Client: One target leucine stands out at this site, with three binder side chains gathered against it. The target is a bacterial SnoaL-like domain-containing protein, and the design is a 72-residue minibinder.

Target: MQEQFENLLAVRAIEQNIIAIARAMDSHDWDAIHAITAEDVVADMGTGRLEGPHAITDLMRHYLERCGTTQHLIGNIVVDVSGEVATSRAYVHDSHLPPDNSSEVYFTLGDYHDRWEKRGGRWLMVERIKHNRANVGSLNKVFGL

Starting binder: NDEDERELRELQRQYAKAYRKLEELEEELANSGGMSDKERKKLRYPIYYYRLLLQNYRNDMKQVRRRMRRKQ

Here is the predicted structure of the unmutated complex.
Amino acid sequence: MQEQFENLLAVRAIEQNIIAIARAMDSHDWDAIHAITAEDVVADMGTGRLEGPHAITDLMRHYLERCGTTQHLIGNIVVDVSGEVATSRAYVHDSHLPPDNSSEVYFTLGDYHDRWEKRGGRWLMVERIKHNRANVGSLNKVFGL
Amino acid sequence: NDEDERELRELQRQYAKAYRKLEELEEELANSGGMSDKERKKLRYPIYYYRLLLQNYRNDMKQVRRRMRRKQ
């Protein structure tokens, strides 16, 4: 198999993993996120540094289970593969509704900067830095704080 | 204009209030050597929240300032 074909497969797998994490956040499928993240993953989603998959999903669970319907819409994905490491950037538009289904919404114009490593034949996320480029709505009204 | 100036002052006030709350929480965490891991986690979640809230206020103020410049 030529290197170009392997890189194309890696790009597809990473794109699918970015999408899968976004869908898992909306469905509260924390095990699906653990399956895609490395045990030594590091993240900062505007919150400060988080280390390990459970620190990430515990934070996500704490907040996403307090709001109503969410949709993490992913787009403009760029992936750069170099052997068994890769980087990606992806826009997220992450609408959150309040728990009472009122018409208020909170979302960011977010940008995920991720690093990936191929481990045991699978591409795992080893870093996620979320850049919140802008925000709309009220954080406290959707999360009940 | 007056509406934009009032909005900016209110955002600055809310930012200062949230900043003071974050400082209190971070100081409490720094002094938490006698706390359990569960008790420290209860401090960490509000800290994460206030950090994000401060970032949101900074973004909001940036948008208001940009709007004010465009009206000049």

Consultant: That is the target's Leu139, facing the binder's second helix, where all the mutations lie. Every structure and binding effect here is computed, not measured. Each step is compared with the baseline, the best design so far.

Client: What about histidine in place of Tyr45, asparagine in place of Arg51 and histidine in place of Gln55?

Consultant: Tyr45 contacts target Leu59, His62 and Tyr63; Arg51 and Gln55 hydrogen-bond to target Thr47 and Asn132, respectively. The trio is predicted to bind worse. His45 gains hydrogen bonds but leaves target Leu59, perhaps sacrificing useful hydrophobic packing.

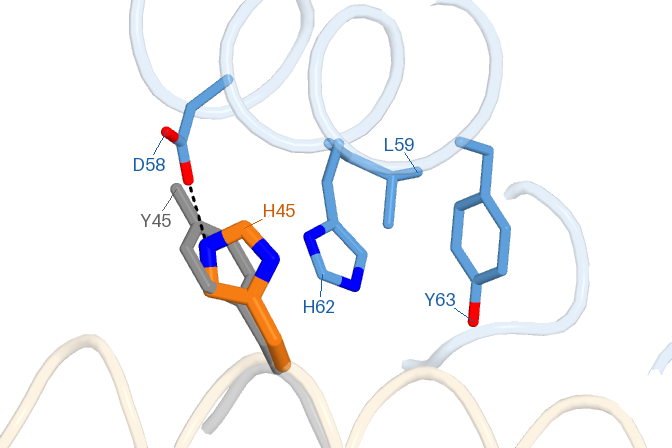
Histidine (orange) in place of Tyr45 (gray), with target Asp58, Leu59, His62 and Tyr63 (blue). The close-ups each come from a single predicted structure, whose polar contacts are dashed; the text follows the consensus of the predictions, so the two can differ.

Client: And tyrosine in place of Lys41, with asparagine in place of Arg51?

Consultant: Lys41 forms a salt bridge with target Asp58, while Arg51 holds target Thr47. Binding is computed to be far less likely. No reliable arrangement emerges; losing the charge pair may contribute.

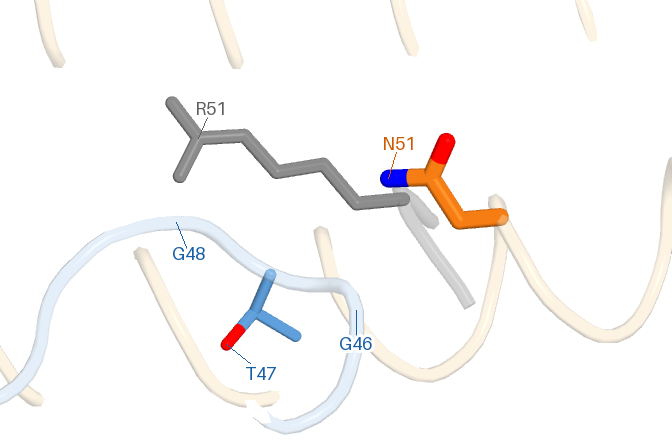
Asparagine in place of Arg51, near target Thr47.

Client: Proline in place of Tyr45 and alanine in place of Tyr48?

Consultant: Both rings touch target Leu59, and Tyr48 also meets target Thr47 and Leu50. The modelled interaction gets much weaker, leaving the binder's placement uncertain. Proline may distort the helix, though neither mutation is isolated.

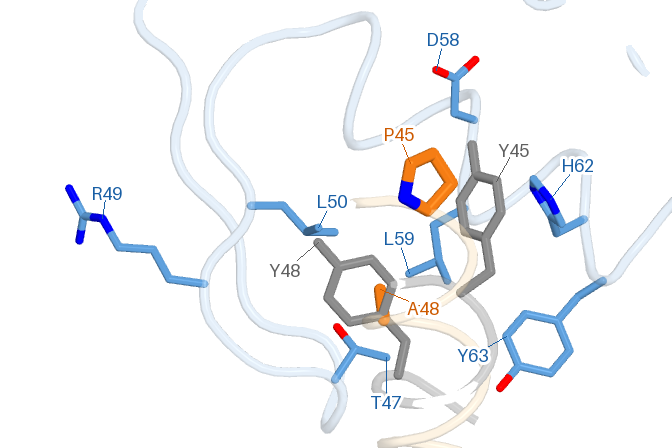
Proline and alanine in place of Tyr45 and Tyr48, near target Thr47, Leu59 and His62.

Client: Histidine in place of Asn56?

Consultant: Asn56 hydrogen-bonds to target Tyr106 and rests against target Asn135. The mutation is computed to be unfavorable. Histidine bonds to the Asn135 backbone but loses Tyr106, and binder Asp60 loses its bond to Asn135. The ring may be too bulky.

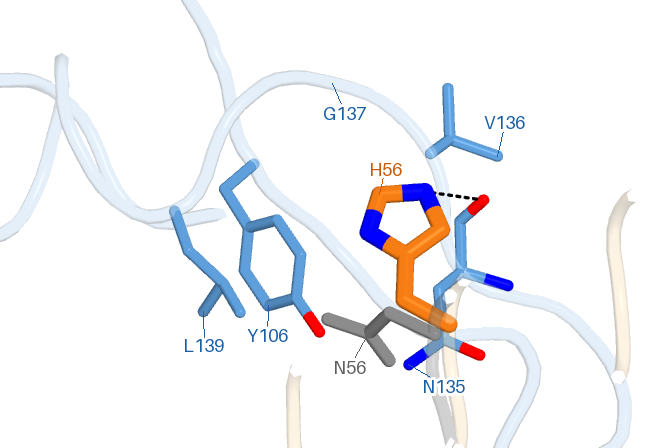
Histidine in place of Asn56, near target Tyr106 and Asn135.

Client: Glycine in place of Tyr45, lysine in place of Arg51 and phenylalanine in place of Asn56?

Consultant: The originals touch target His62, Thr47 and Tyr106, among others. This step is predicted to bind far worse, with no dependable structure. A missing ring at 45 and crowding at 56 are both plausible causes.

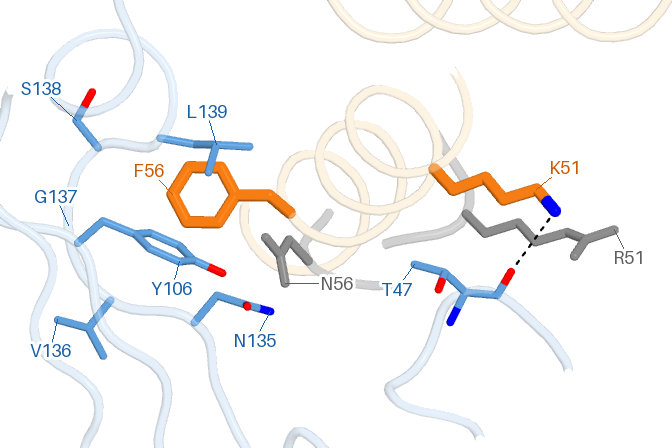
Phenylalanine and lysine in place of Asn56 and Arg51, near target Tyr106 and Thr47.

Client: Phenylalanine in place of Tyr45 and glycine in place of Tyr49?

Consultant: Tyr45 lies against target Leu59 and His62, and Tyr49 against target Tyr63, Leu139 and Leu145. The modelled interaction gets stronger, and both mutations enter the baseline. Phe45 keeps the old contacts and adds target Asp58, while Gly49 gives up nearly all packing. A less polar ring or reduced crowding could be responsible.

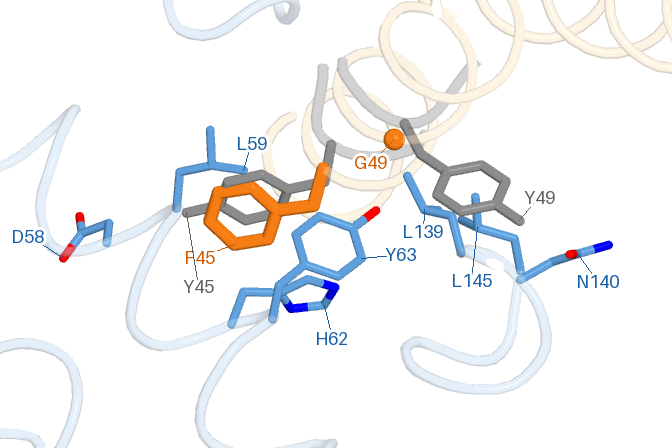
Phenylalanine and glycine in place of Tyr45 and Tyr49, near target Leu59, Tyr63 and Leu145.

Client: Tyrosine in place of Leu52?

Consultant: Leu52 touches target Gly46 and Leu139. Predicted binding is about the same, so leucine stays. Tyrosine also reaches target Met45 and Tyr106, without evident benefit.

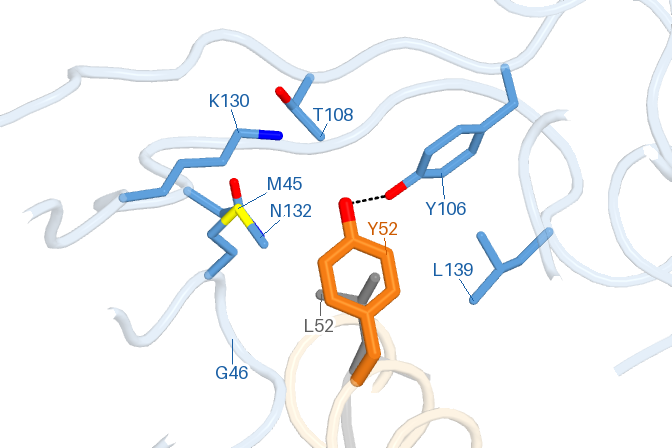
Tyrosine in place of Leu52, near target Met45, Gly46, Tyr106 and Leu139.

Client: Tyrosine in place of Phe45 and methionine in place of Asn56?

Consultant: Phe45 covers target Asp58, Leu59 and His62; Asn56 bonds to target Tyr106. The pair is much less likely to bind, by the model, and no trustworthy complex results. The starting design accommodates Tyr45, so suspicion falls on the long methionine, without proof.

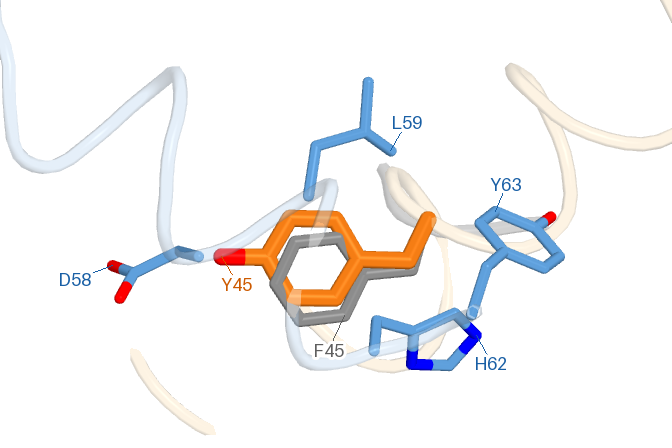
Tyrosine in place of Phe45, near target Leu59 and His62.

Client: What about alanine in place of Tyr48, alone?

Consultant: Tyr48 leans on target Thr47, Leu50 and Leu59. The mutation is computed to be favorable and joins the baseline. Alanine still touches Thr47 and Leu59, while binder Arg51 loses its hydrogen bond to Thr47. Perhaps a small, helix-favoring residue seats the helix more comfortably.

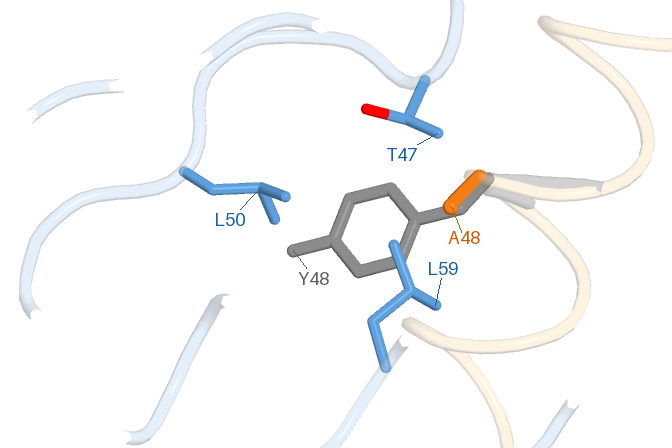
Alanine in place of Tyr48, near target Thr47, Leu50 and Leu59.

Client: Aspartate in place of both Ala48 and Asn56?

Consultant: Ala48 meets target Thr47 and Leu59; Asn56 meets target Tyr106 and Asn135. The modelled interaction gets far weaker. Both aspartates keep those partners, but binder Phe45 slips off target Asp58 and Leu59. Partly burying two negative charges is probably costly.

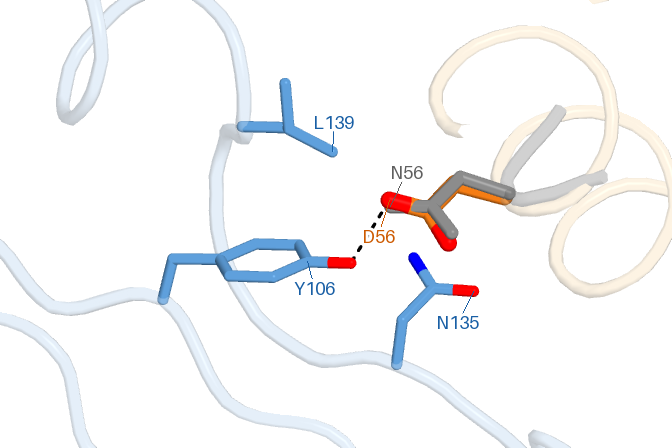
Aspartate in place of Asn56, near target Tyr106 and Asn135.

Client: Tyrosine in place of Phe45, lysine in place of Leu53 and leucine in place of Asn59?

Consultant: Phe45 covers the target's Leu59 patch, Leu53 touches target Asn140 and Leu145, and Asn59 hydrogen-bonds to target Asn132 and Asn135. The combination is predicted to bind worse. Tyrosine loses target Asp58, lysine loses Asn140, and leucine cannot make those hydrogen bonds. Any of these could matter.

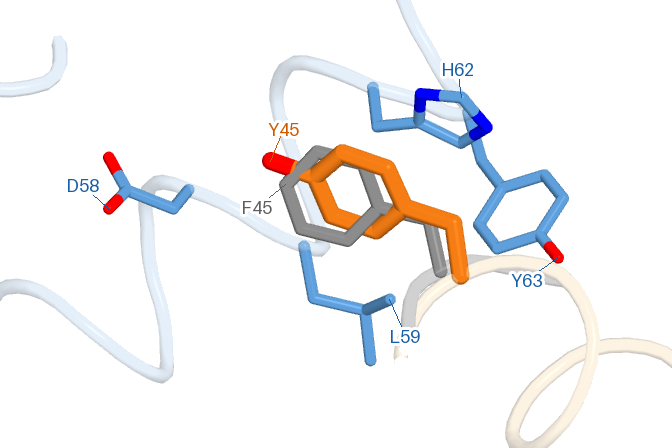
Tyrosine in place of Phe45, near target Asp58, Leu59 and His62.

Client: Histidine in place of Ala48?

Consultant: Alanine's methyl sits against target Thr47 and Leu59. This is computed to be strongly unfavorable. Histidine hydrogen-bonds to Thr47, but binder Leu52 loses its packing and backbone bond with target Gly46, suggesting that the ring displaces the helix.

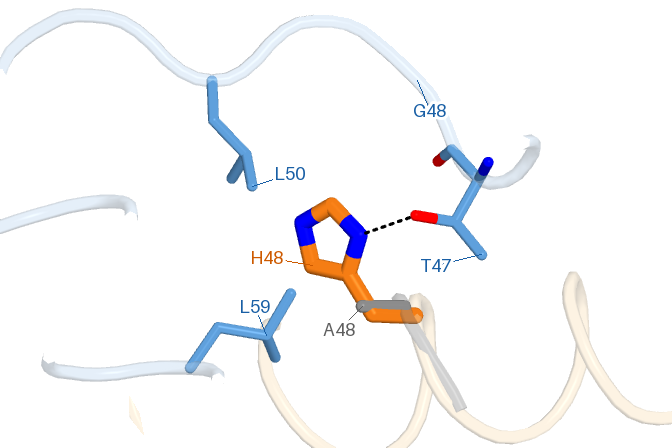
Histidine in place of Ala48, near target Thr47, Leu50 and Leu59.

Client: Glutamate in place of Lys42?

Consultant: Lys42 has no lasting contact with the target. The modelled interaction is essentially unchanged, and the baseline stands. Glutamate finds no partner either, which probably explains the tolerance.

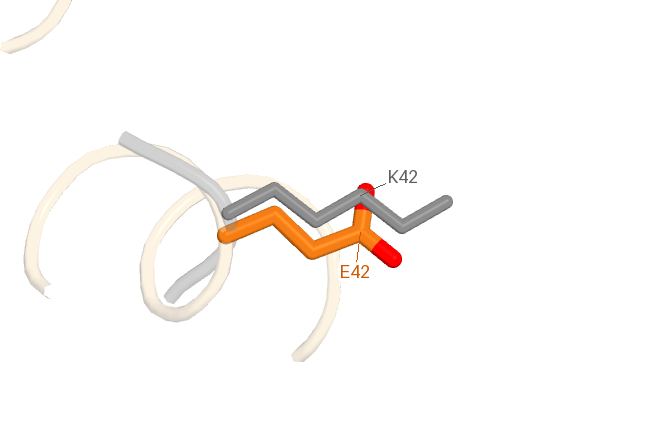
Glutamate in place of Lys42, with no target residue nearby.

Client: Methionine in place of Pro46?

Consultant: Pro46 only grazes target Tyr63. Predicted binding holds level, so the mutation is not adopted. Methionine is just as peripheral, apparently offering little extra packing.

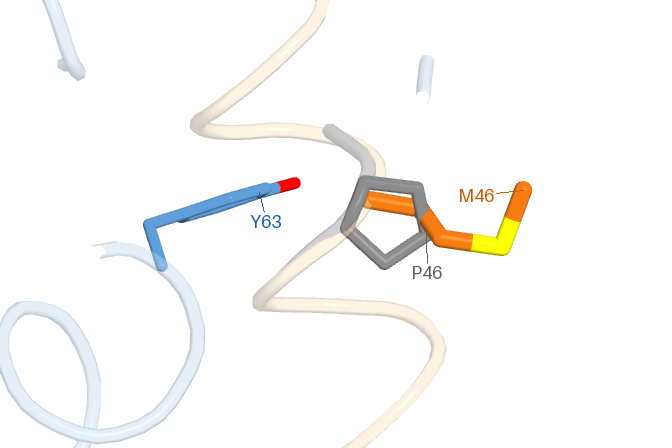
Methionine in place of Pro46, near target Tyr63.

Client: Glutamine in place of Ala48?

Consultant: Alanine's partners remain target Thr47 and Leu59. This design is less likely to bind, by the model. Glutamine touches the same pair, presumably adding bulk and polarity without compensation.

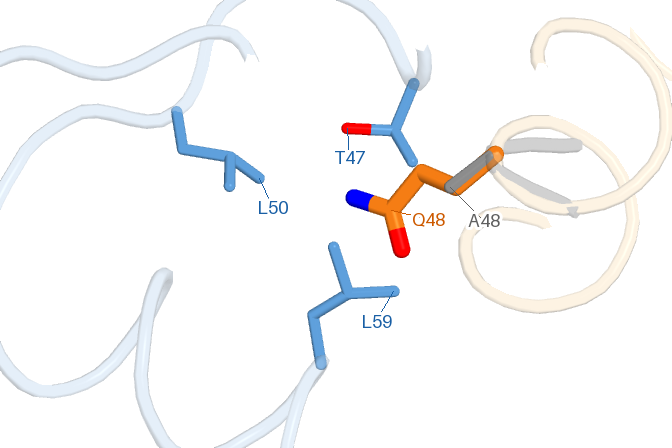
Glutamine in place of Ala48, near target Thr47 and Leu59.

Client: Phenylalanine in place of both Tyr50 and Leu52?

Consultant: Tyr50 brushes target Leu145; Leu52 contacts target Gly46 and Leu139. The step is computed to be neutral, leaving the baseline alone. Phe50 makes no steady contact, while Phe52 adds target Tyr106 and Asn132. Position 52 seems to accept a ring without needing one.

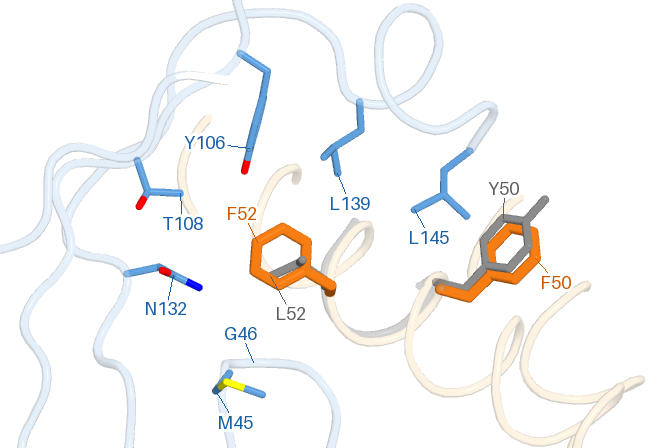
Phenylalanine in place of Leu52 and Tyr50, near target Gly46, Tyr106, Leu139 and Leu145.

Client: Methionine in place of Pro46, serine in place of Asn56 and glutamate in place of Asp60?

Consultant: Pro46 skims target Tyr63, while Asn56 and Asp60 hydrogen-bond to target Tyr106 and Asn135, respectively. The trio is predicted to bind better and becomes the baseline. Ser56 makes a backbone hydrogen bond to Asn135 and touches target Leu139; Met46 and Glu60 make only glancing contact. Methionine alone changes little, so serine's compact fit is a plausible cause, though it is not isolated.

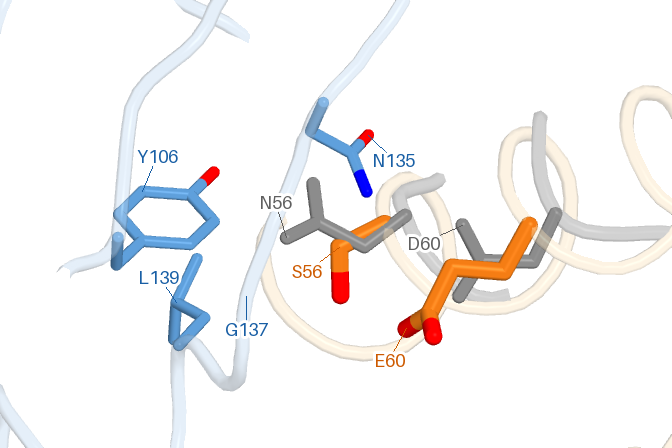
Serine and glutamate in place of Asn56 and Asp60, near target Asn135, Gly137 and Leu139.

Client: Histidine in place of Phe45, arginine in place of Ala48 and leucine in place of Asn59?

Consultant: Phe45 and Ala48 share target Leu59, and binder Asn59 bonds to target Asn132 and Asn135. The modelled interaction gets weaker. His45 keeps the ring's contacts and Arg48 bonds to the target backbone around Thr47, but binder positions 52, 56 and 59 lose hydrogen bonds. Arginine's bulk may shift the helix.

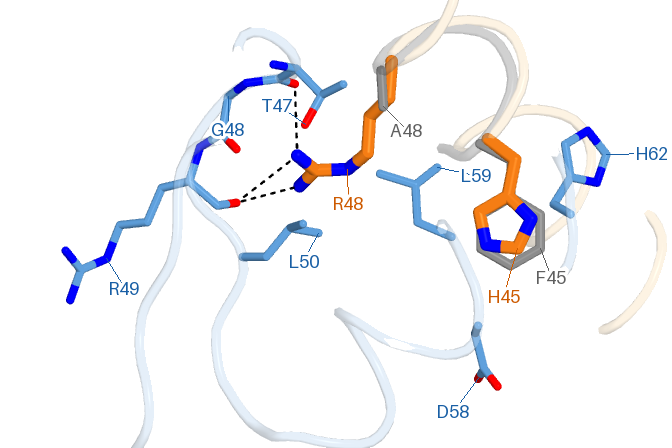
Histidine and arginine in place of Phe45 and Ala48, near target Thr47, Leu59 and His62.

Client: Which design comes out best?

Consultant: The one carrying Phe45, Met46, Ala48, Gly49, Ser56 and Glu60. It is predicted to bind far better than the start, with a confidently modelled interface.

Final binder: NDEDERELRELQRQYAKAYRKLEELEEELANSGGMSDKERKKLRFMIAGYRLLLQSYRNEMKQVRRRMRRKQ

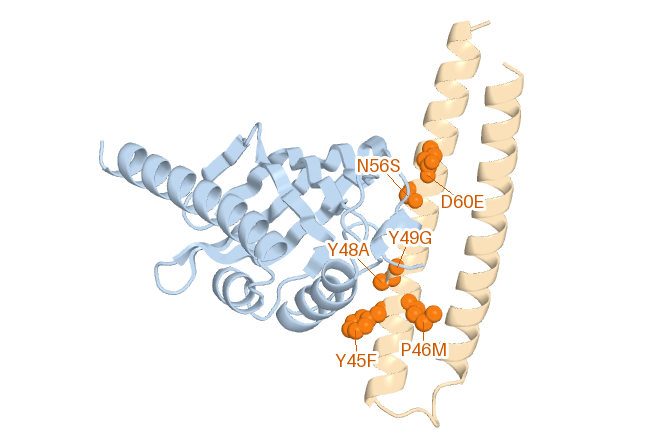
The final complex, with the target pale blue, the binder pale orange and side chains that differ from the start as orange spheres.

Client: So what does this target want from a binder?

Consultant: The predictions favor a helix with a hydrophobic middle and polar ends. Binder Lys41 pairs with target Asp58, Phe45 covers target Leu59 and His62, and hydrophobic residues at binder positions 52 and 53 meet target Leu139. Further along, the amides of binder Gln55 and Asn59 hydrogen-bond to the target strand carrying Asn132 and Asn135.

Between these anchors, the predictions favor small side chains: alanine at 48 and, on evidence from combined mutations, glycine at 49 and serine at 56. They disfavor bulk at 48 or 56, aspartate at both, and combinations that remove Lys41, Asn59 or the ring at 45. Extra contacts alone do not reliably improve predicted binding.